How can a small protein grip a surface where a few nonpolar side chains lie among many charged ones? That is the problem posed by this site on the bacterial UPF0235 protein TGRD_618, where two phenylalanines, some valines and a terminal proline share space with carboxylates and arginines.

Target sequence: MIIKVRVIPNSKRNEVVSRVGSILRVKITAPAIEGRANEELCDFLSDFFDVKRSMIFLRKGERGREKTIEVLGRLEEELNEVLDTIP

Starting minibinder, 93 residues long: SREVRRLAALRIRLLVLGARRVRELLAALGAESEEGQRILETWLRVAYESRQRIKRIRRRGDLRGARELIEEIKAYNRRALGITDAEIREVEQ

The binding labels here rest on evaluations of predicted complexes, so structures and outcomes alike are computed, not measured. Each mutant is made from and compared with the reference, the best design so far, which is initially the starting minibinder. Residues belong to the binder unless marked as the target's.

Q: What do R23W, W43V and R51Y do together? R23, in helix 1, lies near the like charge of target R19. In helix 2, W43 rests on target P87, and R51 on target F44 and F48.

A: The mutant ranks far lower and cannot be placed reliably on the target. Less cover for the proline or the loss of a flexible, positive side chain at 51 could be responsible, but the edits cannot be separated.

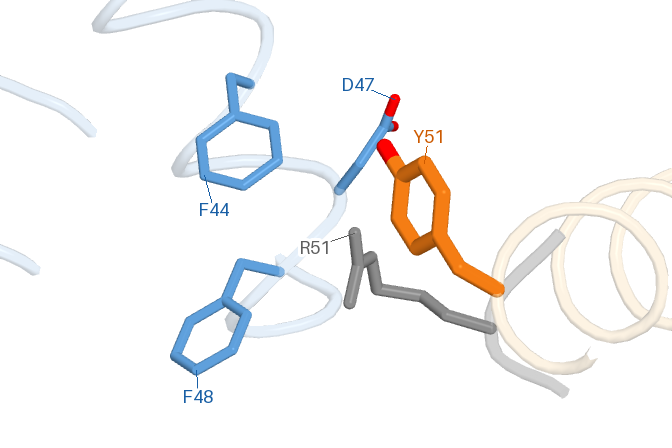
R51Y overlaid on the reference pose, with the old side chain gray, the new one orange, and target F44, D47 and F48 blue. Only one of the repeated predictions is pictured each time, with dashes for its possible hydrogen bonds; a bond that most other predictions lack is treated as absent in the text.

Q: R58, in helix 2, lies against target D50 and forms a salt bridge with it. How does R58W fare?

A: Its rank is about the same. W58 finds no lasting contact, which suggests that the salt bridge contributes little.

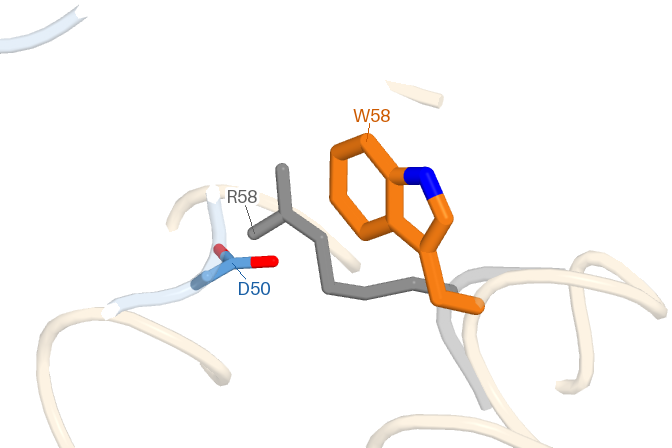
R58W beside target D50.

Q: What about L15F, where the helix 1 leucine touches target T85?

A: Predicted binding hardly changes. F15 still meets target T85, while V16 loses that contact. L44 reaches target E15 and Q52 hydrogen-bonds to target D47, but E41 nears the like charge of target E15. These shifts may cancel out.

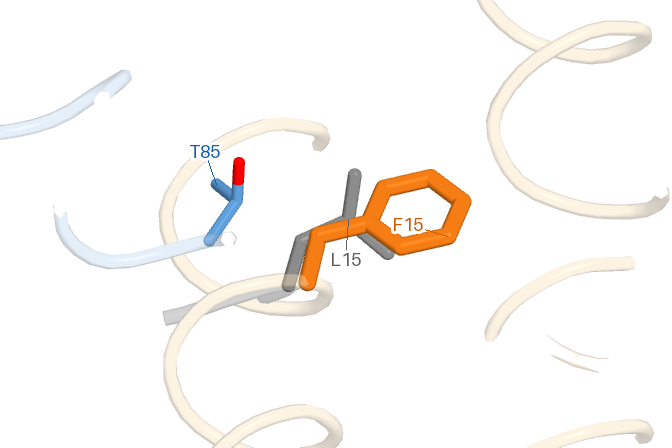
L15F beside target T85.

Q: In helix 1, V16 sits against target E81, D84 and T85, and A19 against target T85 and P87. What follows from V16N and A19F, combined with R51Y at the target's phenylalanines?

A: Predicted binding is much weaker, with no dependable pose. A polar amide at 16 or a large ring at 19 may disturb close packing, although R51Y, shared with the first mutant, is also a suspect.

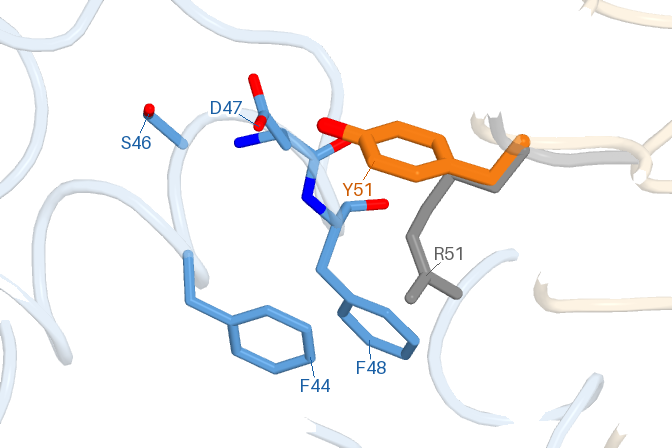
R51Y overlaid on the reference pose, with target F44, S46, D47 and F48.

Q: Does W43Y, which exchanges the aromatic ring lying on target P87, make a difference?

A: It ranks higher and becomes the reference. Y43 keeps the proline contact, also touches target T85 and hydrogen-bonds to that residue's backbone. The gain may come from the new bond or simply from replacing the bulky indole with something smaller.

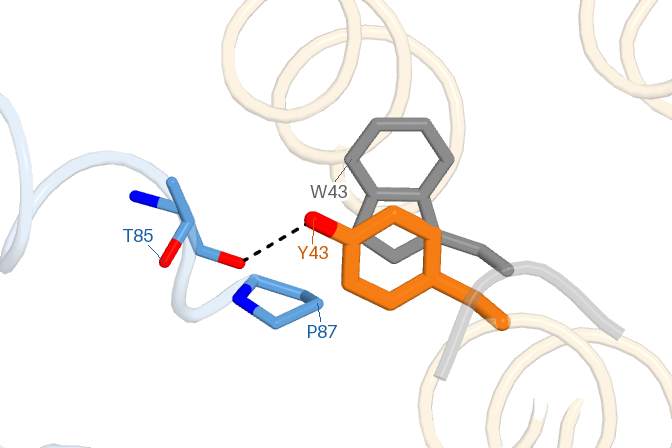
W43Y with target T85 and P87.

Q: How do R13Q, V16L and R23M fare in helix 1? Binder R13 grazes target E81, and V16 meets target D84 and T85. R23, still near target R19, now hydrogen-bonds to the backbone of target I86.

A: The combination ranks far lower, and its placement is uncertain. Leucine may crowd position 16, and methionine cannot supply arginine's hydrogen bond, but neither effect is isolated.

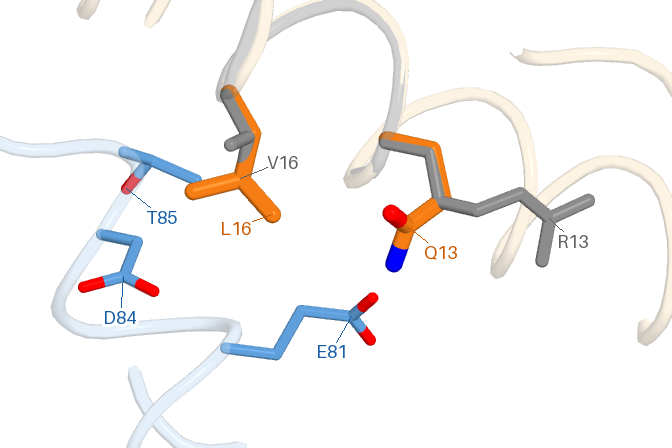
V16L and R13Q overlaid on the reference pose, with target E81, D84 and T85.

Q: What comes of A31E, L44R and Y48Q? A31 lies in a loop without persistent target contact, while in helix 2, L44 touches target V17 and Y48 leans on target R13.

A: Predicted binding is stronger, and all three edits enter the reference. R44 keeps the contact with target V17 and adds a hydrogen bond to its backbone. Q48 only brushes target R13, N14 and E15, and E31 makes no regular contact. The added bond is one possible reason, but no single edit can take the credit.

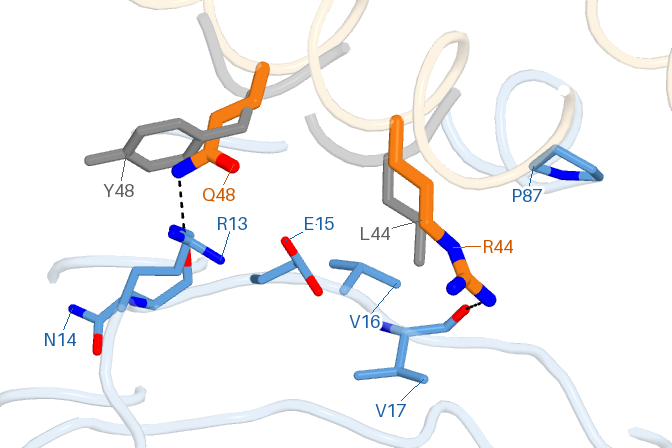
L44R and Y48Q with target R13 through V17 and P87.

Q: R44 lies against target V17 and bonds to its backbone. What happens with the reversal R44L alone?

A: The rank is essentially unchanged, so the reference keeps R44. Leucine touches target V17 without the hydrogen bond. The preceding gain therefore probably owes more to A31E, Y48Q or both, though their contacts do not explain it.

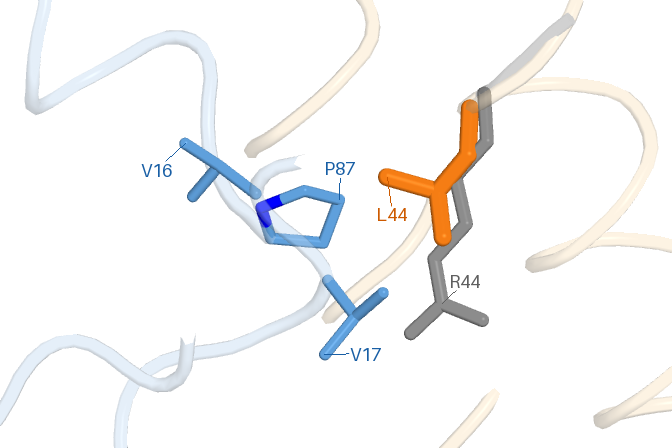
R44L with target V16, V17 and P87.

Q: What is the effect of R13N, A19I and R58K? Binder R13 skims target E81, A19 nestles against target T85 and P87, and R58 pairs with target D50.

A: This mutant ranks much lower and yields no trustworthy pose. Since position 58 tolerates even tryptophan, crowding by the branched I19 or the loss of binder R13 seems the likelier cause.

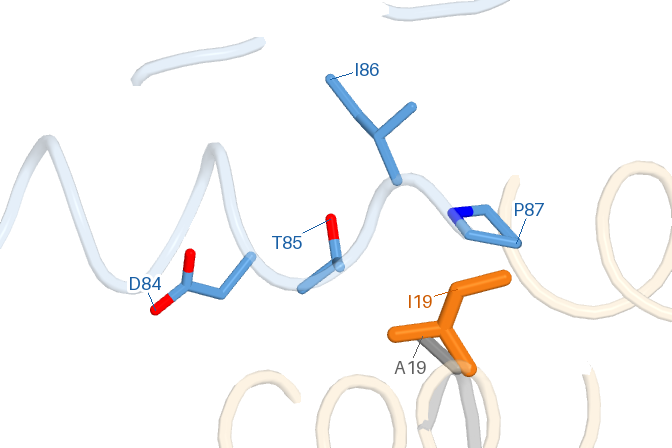
A19I overlaid on the reference pose, with target D84, T85, I86 and P87.

Q: K55, in helix 2, rests on target D47 and forms a salt bridge with it. What does K55R do?

A: Predicted binding stays about level, and K55 remains. Arginine makes the same contacts, so either positive side chain appears to serve.

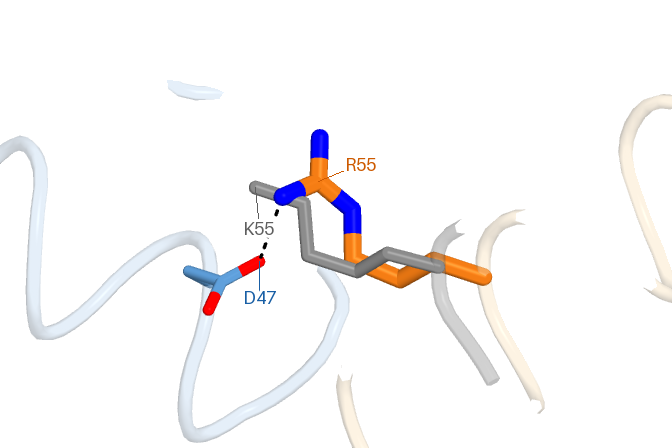
K55R beside target D47.

Q: How about V16A, A19L and L40A? V16 contacts target E81, D84 and T85, A19 contacts target T85 and P87, and L40 meets that proline from helix 2.

A: Far weaker binding is predicted, and the binder's position is unclear. Trimming two side chains while enlarging a third plausibly spoils the fit around the target's C-terminal end, even though all three remain nonpolar.

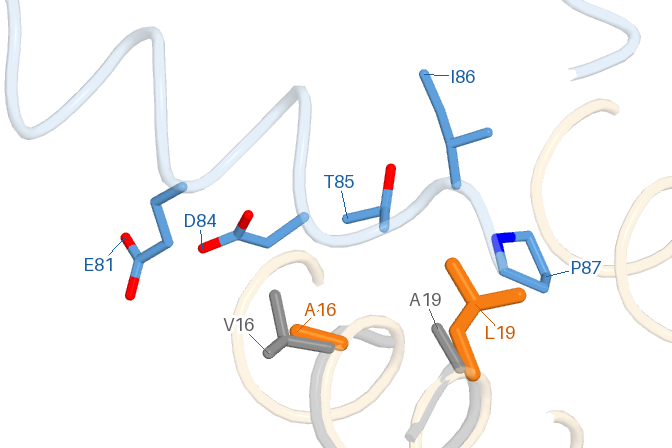
A19L and V16A overlaid on the reference pose, with target E81 and D84 through P87.

Q: What do R44L, R45E and Q48Y bring to helix 2? R44 bonds to the backbone of target V17, R45 sits near the like charge of target R13, and Q48 lightly touches target R13, N14 and E15.

A: The mutant ranks higher and takes over as the reference. E45 forms a salt bridge with target R13, Y48 lies against that same arginine, and L44 touches target V17. R51 also gains a hydrogen bond to the backbone of target N14. Turning repulsion into attraction at 45 is a likely contributor, though that edit is not tested alone.

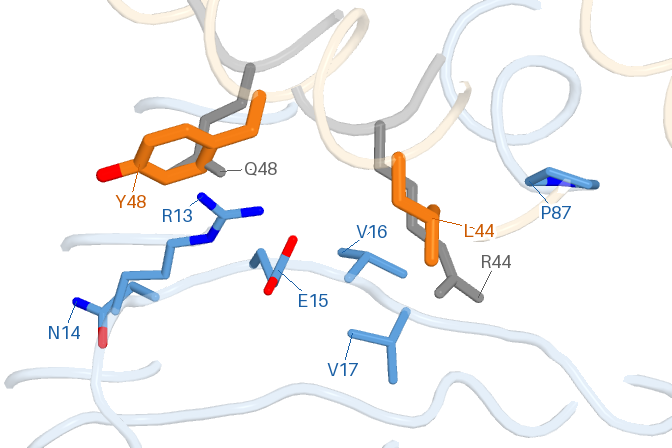
R44L and Q48Y with target R13 through V17 and P87.

Q: Binder R13 just reaches target E81, Y43 bonds to the backbone of target T85 and covers target P87, and K55 pairs with target D47. Where do R13L, Y43R and K55S leave the design?

A: It ranks far lower, without a reliable pose from which to read contacts. A charge beside the proline and a lost salt bridge could both hurt, and R13L may also contribute.

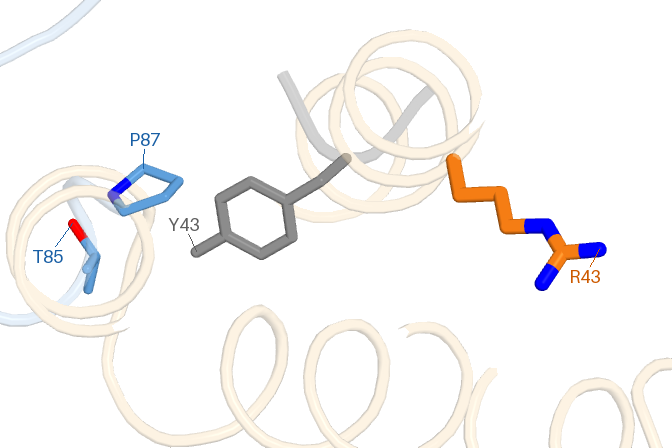
Y43R overlaid on the reference pose, with target T85 and P87.

Q: With E45 now present, K55 still forms its salt bridge to target D47. How does K55R fare in this setting?

A: There is again little change in rank, and lysine stays. R55 preserves both packing and pairing, consistent with charge mattering more than shape here.

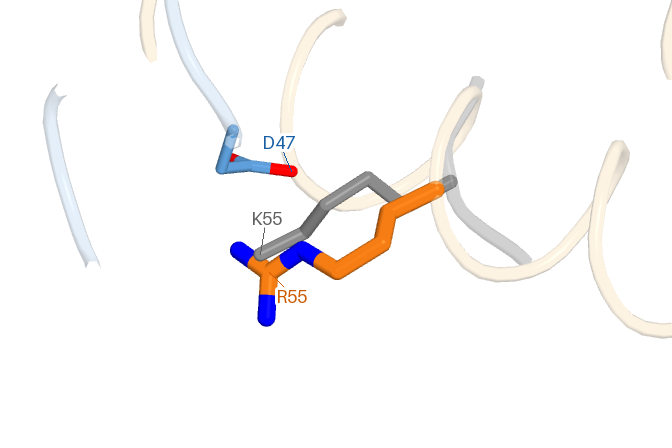
K55R next to target D47.

Q: And R58K by itself, at the arginine paired with target D50?

A: Predicted binding is much the same, so R58 is retained. Lysine keeps the salt bridge, which further suggests that the large drop with R13N, A19I and R58K stems from the other two edits.

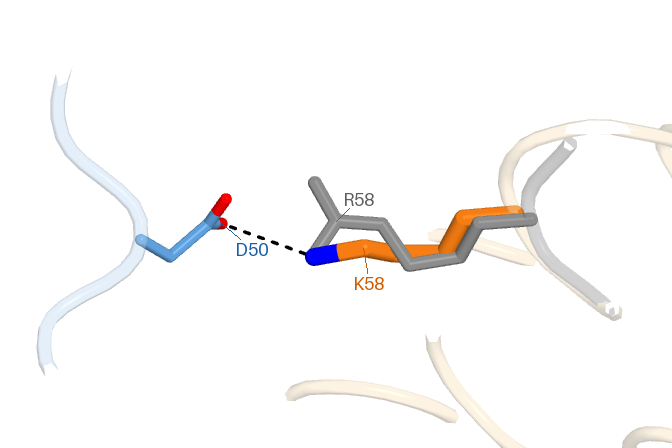
R58K beside target D50.

Q: What results from A19G, R23N and L40K? All three old residues touch target P87. A19 also meets target T85, while R23 bonds to the backbone of target I86 and lies near target R19.

A: The mutant ranks lower. G19 only grazes target P87, while N23 and K40 still touch it and L44 joins them. The contact between 19 and target T85 and the bond to target I86 are gone, and these losses may outweigh relief from the like charge. Glycine may also loosen the helix.

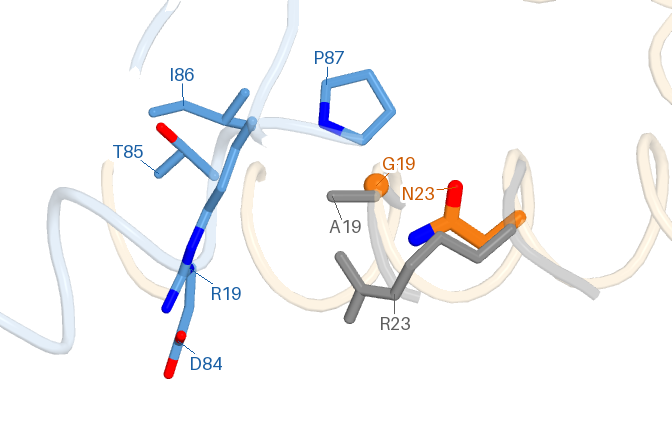
R23N and A19G with target R19 and D84 through P87.

Q: Y43 lies on target P87 and hydrogen-bonds to the backbone of target T85. What does Y43N do?

A: It ranks about level with the reference, which keeps Y43. N43 loses the bond and scarcely reaches the proline. The earlier benefit of W43Y may thus reflect removing tryptophan more than adding a hydrogen bond, although the surrounding sequence differs.

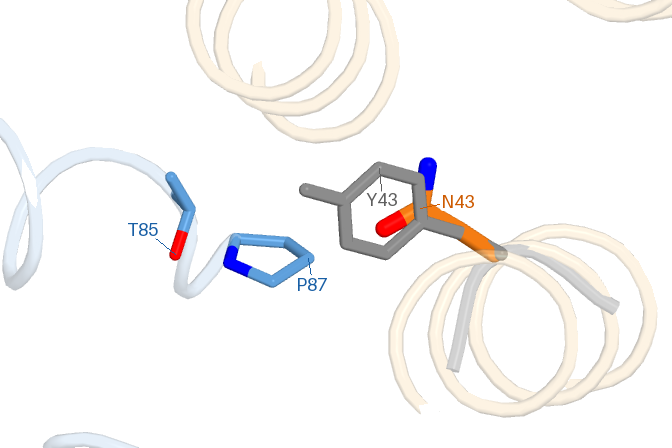
Y43N with target T85 and P87.

The best design overall is the mutant made with R44L, R45E and Q48Y. It ranks far higher than the start and differs from it by A31E, W43Y and R45E.

Final sequence: SREVRRLAALRIRLLVLGARRVRELLAALGEESEEGQRILETYLEVAYESRQRIKRIRRRGDLRGARELIEEIKAYNRRALGITDAEIREVEQ

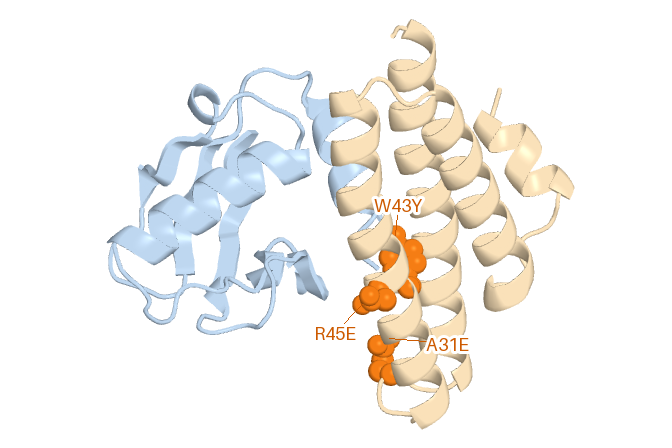
The final complex, with the target pale blue, the binder pale orange and side chains that differ from the start as orange spheres.

For this target, the predictions favor a close, largely nonpolar fit around target T85 and P87, supplied by binder I12, L15, V16, A19, V22 and L40, with R23 bonding to the backbone of target I86. Position 15 also accepts phenylalanine. At 43, tyrosine is preferred to tryptophan, and asparagine does about as well as tyrosine.

Along helix 2, they favor complementary charges: glutamate at 45 facing target R13, lysine or arginine at 55 facing target D47, and R51 pairing with that aspartate while lying across target F44 and F48. Position 44 accepts leucine or arginine against target V17, and the salt bridge at 58 appears dispensable. The separate value of E31 and Y48 is unresolved.

The predictions argue against resizing V16 or A19 and against replacing binder R13, R23, L40 or R51. Each of those warnings comes from mutants with several edits, so the cost of any one change remains uncertain.